Side-chain swaps in a minibinder against ComFB

The target is the competence protein ComFB from Gammaproteobacteria, possibly a single domain of it. The site is mostly helical, with exposed hydrophobic side chains next to polar and charged ones.

Target sequence: MISISNFYENLVIDQIGRTCEARQLNLDYDATQDIACLALNQLPPRYIRHTIDTIFYIPDEERASIDNAVADAVSNAIDKVTDNPR

Starting binder, 91 residues: SERRERVRRLFDAAFELLRQLADRLPSADFAEARDILGRNRSAFERGDGDDFDDLLAALDRILTRSSDPKIRWAGRIIVAQVRRLLFEVEQ

This is the structural model for those sequences.
């Protein structure tokens, strides 16, 4: 079986959990999925085979940039979903 | 069932991510994390899966306490994989 994943998927899921906890939001599964999709669509495509190995090759400067980009994308996505509930 | 098979694949993904981190963790931390995942997988297979509340906190503590920021980052990814699993179990 071919095994390819988007580098950002678990970073986005982690950030959703952390941001919702900080904001005291309790979002359902559908909202969480909508937020993840919106956030992933704001991030550049980055497909990899081995996520953990990739992390250890990323320079510290790029890691900080990635953390900021993920946090911003998730914050924007939460705002969109909570401002326009379905 | 398809739902049970999806949950099994999510456990497999979490174990694979942890395996990739194994050589970078103290052996006691790796063993503890693997045991916690294993006990929860066994509980799920028995139908006792409703008691996952402490799983995330325990894994977060074990996998993100390292002084190495790349190990902490990798630990957060594993914790996120478990969060995806818990979302599926709770549906």
């Amino acid at each position: 079986m071919i095994s390819i994943s988007n580098f950002y998927e678990n970073l986005v899921i982690d950030q959703i959990g952390r941001t919702c906890e900080a904001r005291q939001l309790n979002l359902d599964y559908d909202a969480t999925q909508d937020i993840a999709c919106l956030a992933l669509n704001q991030l550049p495509p980055r497909y990899i085979r081995h996520t953990i190995d990739t992390i250890f090759y990323i320079p510290d400067e790029e890691r900080a940039s990635i953390d900021n980009a993920v946090a911003d994308a998730v914050s924007n996505a939460i705002d969109k979903v909570t401002d326009n509930p379905r | 069932s398809e739902r049970r098979e999806r949950v099994r694949r999510l456990f497999d993904a979490a174990f694979e991510l942890l395996r990739q981190l194994a050589d970078r963790l103290p052996s006691a931390d790796f063993a503890e994390a693997r045991d916690i995942l294993g006990r929860n997988r066994s509980a799920f297979e028995r139908g006792d899966g409703d008691d996952f509340d402490d799983l995330l906190a325990a894994l977060d503590r074990i996998l993100t306490r390292s002084s190495d920021p790349k190990i902490r980052w990798a630990g957060r990814i594993i914790v996120a994989q478990v969060r995806r699993l818990l979302f599926e179990v709770e549906q």

All structures and effects on binding here are computed, with no experiment behind them. The binder docks mainly through helix 4, helped by helix 1. Every swap is in the binder, and each variant is built on the baseline, meaning the best design so far.

1. Due to the swap of phenylalanine 87 to glutamate, the predicted interaction is undermined. Phe87, late in helix 4, packs against target Tyr29 and Thr32, while glutamate reaches only Tyr29. A charged group is probably a poor cover for this patch, and Phe87 stays.

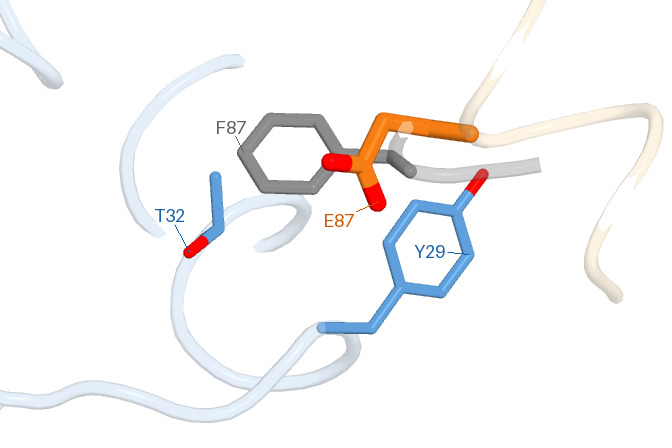
Phenylalanine 87 to glutamate beside target Tyr29 and Thr32, with the old side chain gray, the new one orange and target residues blue. These views use one predicted model apiece and draw its polar contacts as dashes; the text goes by what most predictions agree on, which may be fewer bonds.

2. If lysine 70 goes to aspartate, the baseline is expected to remain the better binder. Lys70, early in helix 4, hydrogen-bonds to the backbone of target Phe56 and Ile58. Aspartate cannot donate those bonds and sits near the target's like-charged Asp60, which apparently outweighs a new salt bridge to target Arg63.

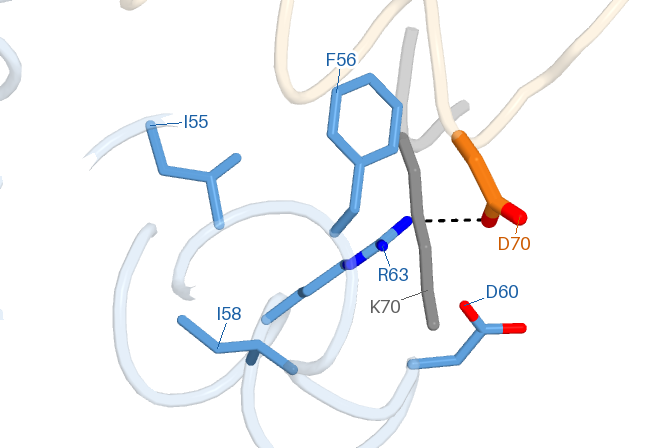
Lysine 70 to aspartate, with target Phe56, Ile58, Asp60 and Arg63.

3. Swap arginine 24 to methionine and isoleucine 77 to serine, and you get a predicted decline in binding. In helix 1, methionine rests on target Phe56 as arginine does. Ile77, midway along helix 4, lies against target Asn10, Leu11, Thr51 and Ile55, but serine touches only Asn10. That lost packing is the likelier cause, though the swaps come together.

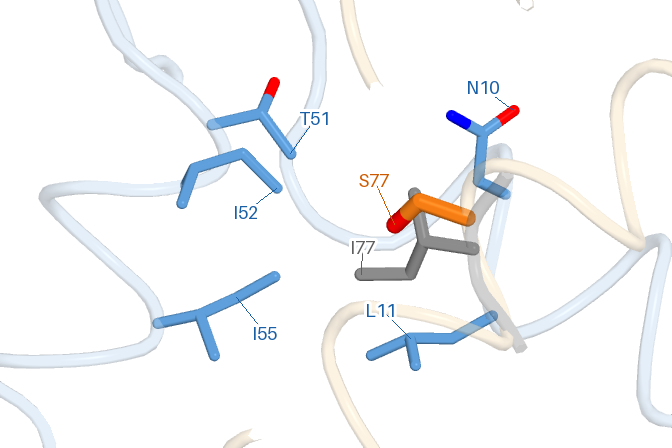
Isoleucine 77 to serine, with target Asn10, Leu11, Thr51 and Ile55.

4. With lysine 70 changed to glutamine, modelled binding is about the same as the baseline's. The amide keeps the hydrogen bonds to the backbone of target Phe56 and Ile58 and adds one to Ile55. A positive charge seems unnecessary here, but with nothing gained, Lys70 stays.

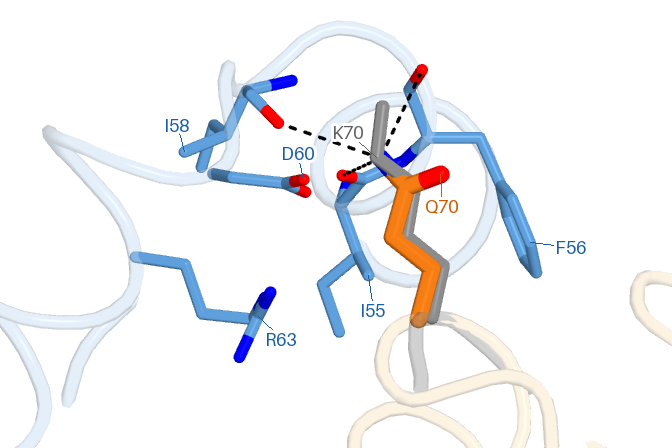
Lysine 70 to glutamine, with target Ile55, Phe56 and Ile58.

5. For the alanine 80 to glycine variant, the interface is predicted to bind better. Ala80 in helix 4 presses on target Asn10, Ile13 and Asp14, which glycine only grazes. Elsewhere, binder Asp60 gains a salt bridge to target Arg18. Glycine usually costs helix stability, but removing the methyl may let the helices settle together. This becomes the baseline.

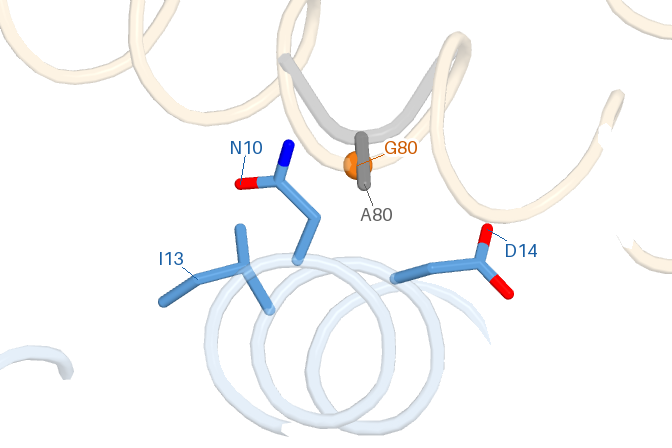
Alanine 80 to glycine, facing target Asn10, Ile13 and Asp14.

6. In the variant with alanine 74 to isoleucine and glutamine 81 to glutamate, predicted recognition is far poorer. Both sit in helix 4. Position 74 extends its contacts from target Ile52 to Ile55 and Phe56, and position 81 still hydrogen-bonds to target Asn10. Binder Gln20 and Leu21 lose contacts, so the added bulk may displace helix 1, though the new charge could also hurt.

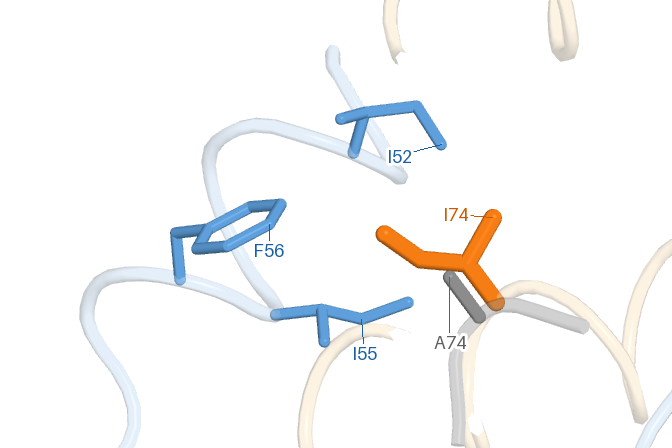
Alanine 74 to isoleucine, with target Ile52, Ile55 and Phe56.

7. Changing glycine 80 to arginine severely undermines the computed interaction. No reliable docked arrangement emerges, so there are no new contacts to read. Glycine faces target Asn10, Ile13 and Asp14 at close range, and arginine probably has no room there.

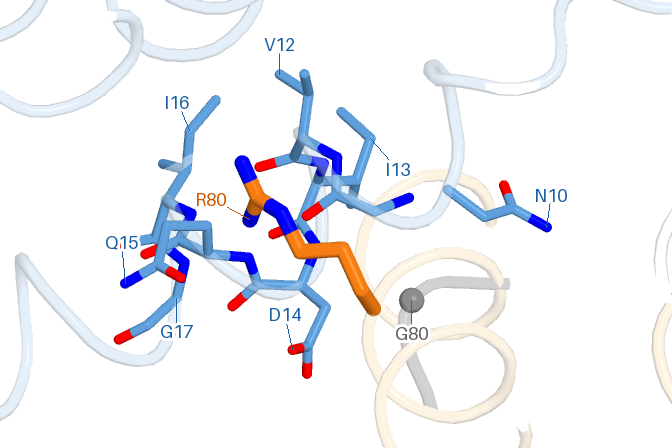
Glycine 80 to arginine, laid onto the earlier design's pose, with target Asn10 through Gly17.

8. If arginine 24 goes to glutamate and alanine 74 to valine, the baseline is predicted to stay far ahead. In the current baseline, Arg24 pairs with target Asp53 and leans on Phe56, whereas glutamate holds no lasting contact. Valine adds target Ile55, but binder Gln20 and Leu21 again lose contacts. Charge reversal, crowding or both could be responsible.

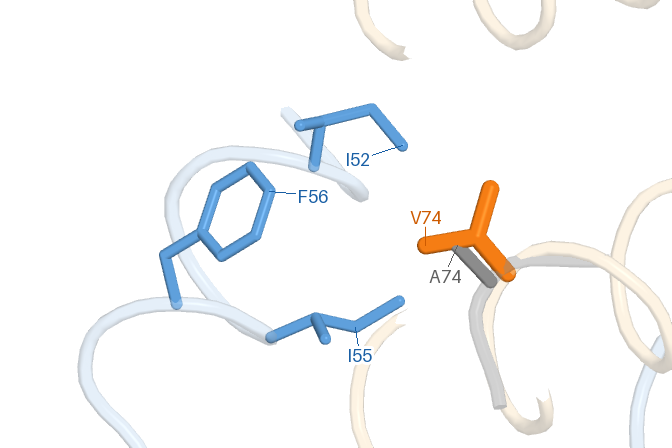
Alanine 74 to valine, with target Ile52, Ile55 and Phe56.

9. Introduce proline 69 to valine and isoleucine 77 to tyrosine, and predicted binding declines. Valine, early in helix 4, keeps proline's contact with target Arg63. Tyrosine keeps isoleucine's partners and adds packing and a backbone hydrogen bond at target Phe7. These contacts don't explain the decline, although binder Gln20 loses its bond to the backbone of target Ile52.

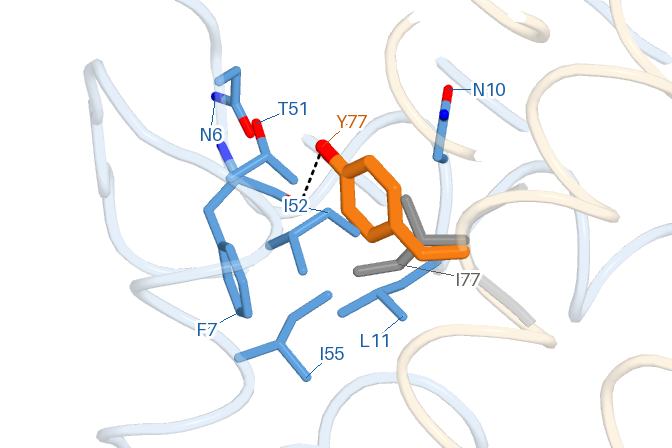
Isoleucine 77 to tyrosine, with target Phe7, Asn10, Leu11, Thr51 and Ile55.

10. With lysine 70 swapped to alanine, expected binding is weaker than the baseline's. Both touch target Phe56, and alanine even removes a like charge near target Arg63. Lysine shows no backbone hydrogen bonds in this baseline, so the cause is unclear. Taken with aspartate and glutamine, the result suggests a preference for a longer side chain able to donate hydrogen bonds.

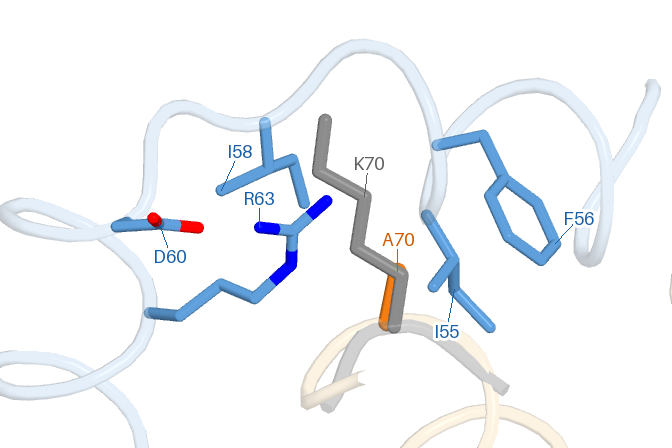
Lysine 70 to alanine, with target Phe56 and Arg63.

11. For the variant with arginine 24 to proline and glutamate 88 to glycine, the modelled interface binds worse. Proline touches target Ile52 and Phe56 but gives up the Asp53 salt bridge, while glycine, late in helix 4, loses the hydrogen bond to target Tyr29. Both residues also tend to destabilize helices, so either could be at fault.

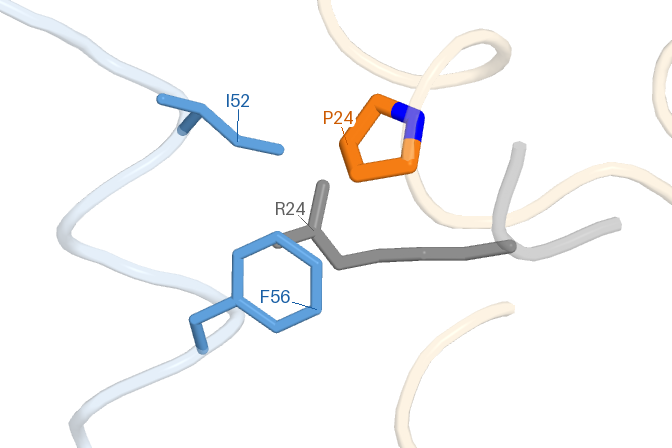
Arginine 24 to proline, with the old binder laid onto the new pose, beside target Ile52 and Phe56.

12. In the variant with glycine 80 to alanine and phenylalanine 87 to asparagine, computed recognition is much poorer. The restored methyl meets target Asn10, and the salt bridge from binder Asp60 to target Arg18 disappears. Asparagine keeps target Tyr29 but loses Thr32, as glutamate does. Both swaps plausibly contribute.

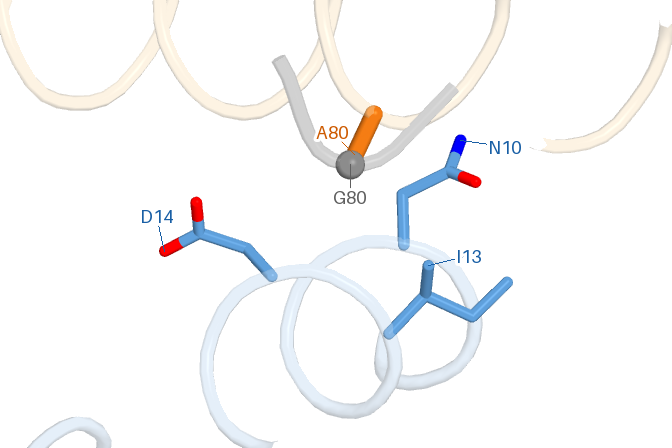
Glycine 80 to alanine, with target Asn10, Ile13 and Asp14.

13. Due to glutamine 20 to arginine and tryptophan 73 to phenylalanine, the predicted interaction is reinforced. In helix 1, arginine trades a hydrogen bond to the backbone of target Ile52 for one to His50 and a salt bridge with Asp53. In helix 4, phenylalanine still packs against target Leu11, Ile55, Arg63, Ile66 and Asp67, but loses Phe7, Ile58 and the hydrogen bond to Asp67. The new charge pair may drive the gain, though neither swap is tested alone. Both enter the baseline.

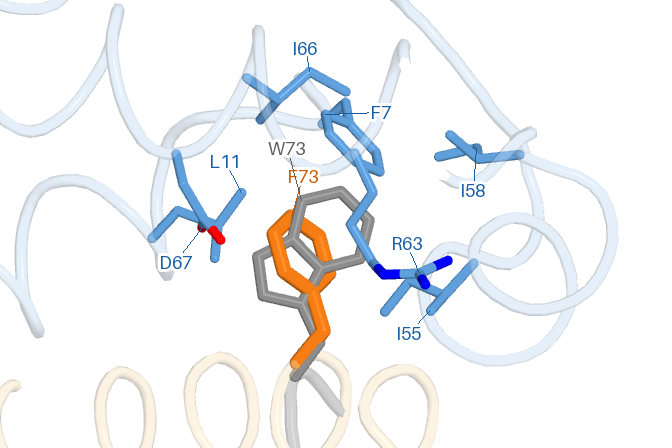
Tryptophan 73 to phenylalanine, with target Leu11, Ile55, Arg63, Ile66 and Asp67.

14. If valine 79 goes to threonine and phenylalanine 87 to leucine, the baseline is predicted to be outperformed. Val79 in helix 4 only brushes target Asp14 and Arg18, while the similarly shaped threonine hydrogen-bonds to both. Leucine preserves the packing on target Tyr29 and Thr32, suggesting that a ring is not required. The credit can't be divided, and both carry forward.

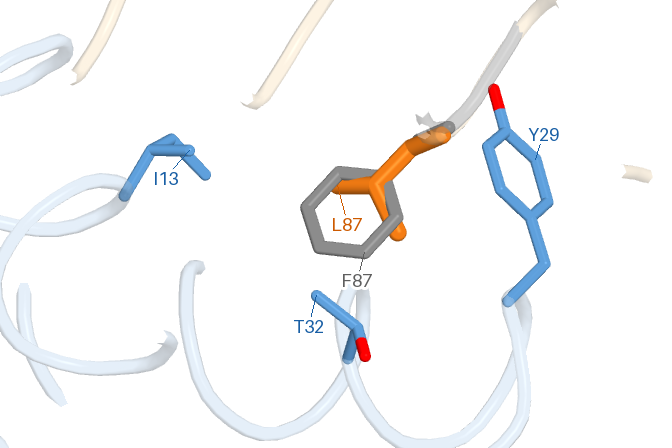
Phenylalanine 87 to leucine, with target Tyr29 and Thr32.

15. Swap leucine 17 to valine and glutamine 81 to aspartate, and you get a steep predicted decline. Position 17 in helix 1 still touches target Ile52, and position 81 still bonds to target Asn10, so their contacts explain little. Nearby, binder Arg20, Leu21 and Ala74 each lose a packing contact, hinting that the shorter side chains disturb the fit.

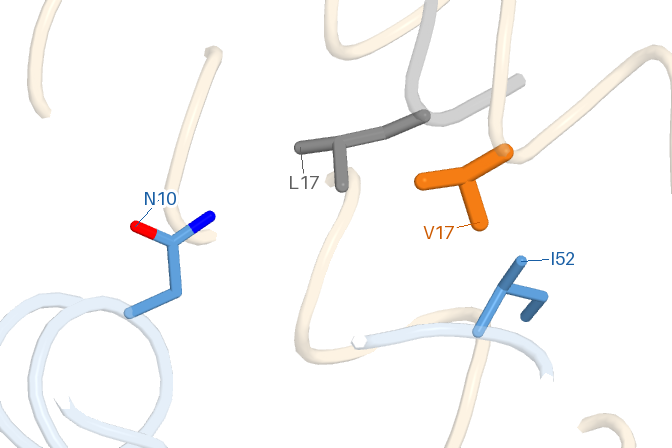
Leucine 17 to valine, with target Asn10 and Ile52.

16. With isoleucine 77 changed to lysine, predicted binding roughly matches the baseline's. Lysine loses target Ile52 but still lies along Leu11, Thr51 and Ile55, and it hydrogen-bonds to Thr51 and the Phe7 backbone. Its hydrocarbon stem probably stands in for isoleucine while its tip finds polar partners. Ile77 stays.

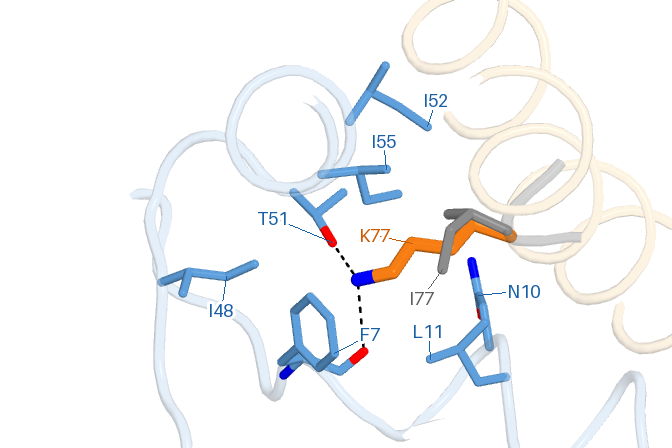
Isoleucine 77 to lysine, with target Phe7, Leu11, Thr51, Ile52 and Ile55.

17. For the variant with leucine 17 to phenylalanine and isoleucine 78 to phenylalanine, the interface is expected to bind far worse. Phe17 still meets target Ile52, while position 78 in helix 4 goes from grazing it to no stable target contact. Binder Ile77 loses target Thr51 and Ile52, so the rings may upset the packing between helices 1 and 4.

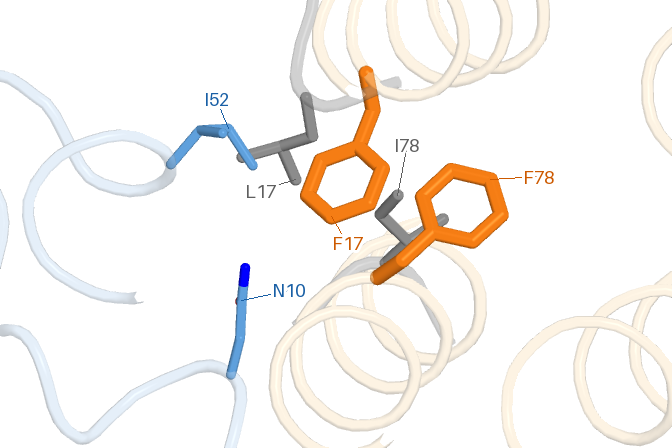
Leucine 17 and isoleucine 78, each to phenylalanine, with target Asn10 and Ile52.

18. In the variant with leucine 21 to tyrosine and phenylalanine 73 to lysine, predicted recognition is far poorer. The model finds no convincing way to dock it. Leu21 in helix 1 normally covers target Ile52 and Phe56, and Phe73 sits among target Leu11, Ile55 and Ile66. Extra bulk at the first spot or a charge at the second could spoil this hydrophobic center.

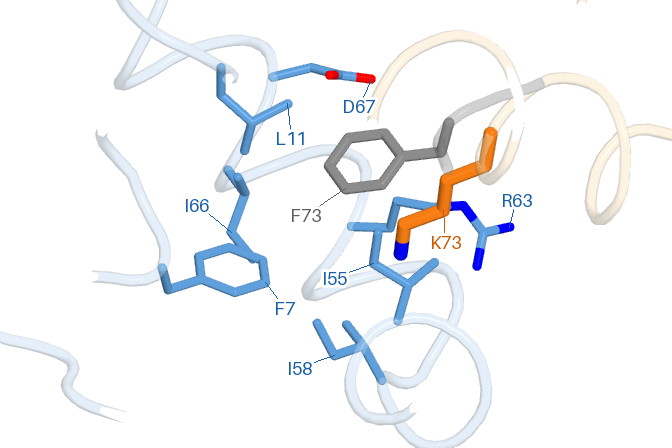
Phenylalanine 73 to lysine, laid onto the earlier design's pose, with target Leu11, Ile55 and Ile66.

19. Due to arginine 24 to tryptophan and isoleucine 77 to tyrosine, the modelled interaction is weakened. Tryptophan keeps the contact with target Phe56. Tyrosine bonds to the backbone of target Phe7 but loses Thr51 and Ile52. A rigid ring may fit this spot less well than isoleucine or flexible lysine, though tyrosine is never tested alone.

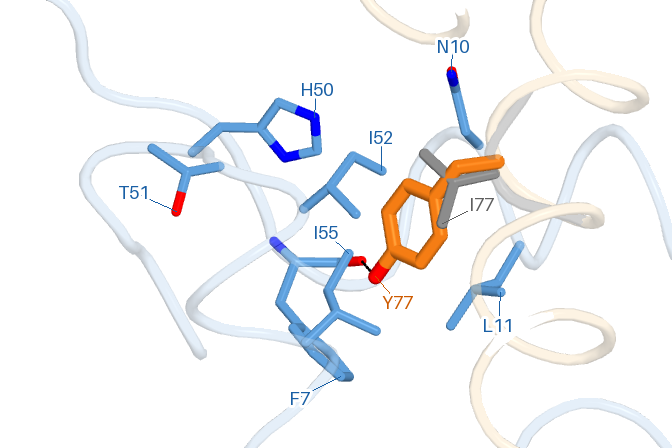
Isoleucine 77 to tyrosine, with target Phe7, Asn10, Leu11, Thr51 and Ile55.

The best design overall is variant 14, which carries glutamine 20 to arginine, tryptophan 73 to phenylalanine, valine 79 to threonine, alanine 80 to glycine and phenylalanine 87 to leucine. It is predicted to bind far better than the starting design, and its interface is modelled with confidence.

Final sequence: SERRERVRRLFDAAFELLRRLADRLPSADFAEARDILGRNRSAFERGDGDDFDDLLAALDRILTRSSDPKIRFAGRIITGQVRRLLLEVEQ

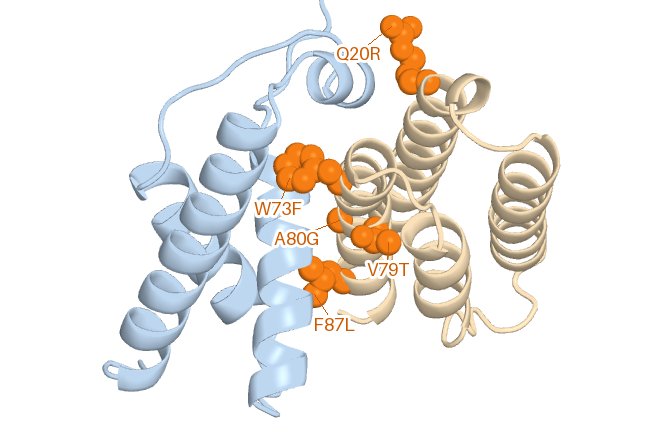
The final complex, with the target pale blue, the binder pale orange and side chains that differ from the start as orange spheres.

So what does ComFB want from a binder? The predictions favor a snug hydrophobic center, with binder Leu17, Leu21, Ile71 and Ala74 around target Ile52, Ile55 and Phe56, and Phe73 against target Leu11 and Ile66. Binder position 77 needs enough length to reach target Leu11 and Ile55, which isoleucine or lysine supplies. Position 80 does best as glycine, and position 87 suits a sizable hydrophobe against target Tyr29 and Thr32.

Around that center, the favored design uses polar partners. Binder Arg20 pairs with target Asp53, Thr79 bonds to target Asp14 and Arg18, and Gln81 bonds to target Asn10. Binder Arg76, Arg83 and Arg84, never varied, meet the target's acidic Glu9, Asp14, Glu21 and Asp67. Position 70 works as lysine or glutamine.

The predictions argue most directly against bulk at binder position 80, aspartate or alanine at 70, and glutamate at 87. With less certainty, since the evidence comes from paired swaps, they also favor keeping Leu17, Leu21 and Arg24, and avoiding larger residues at 74 or 78, lysine at 73, serine or tyrosine at 77, and acids at 81.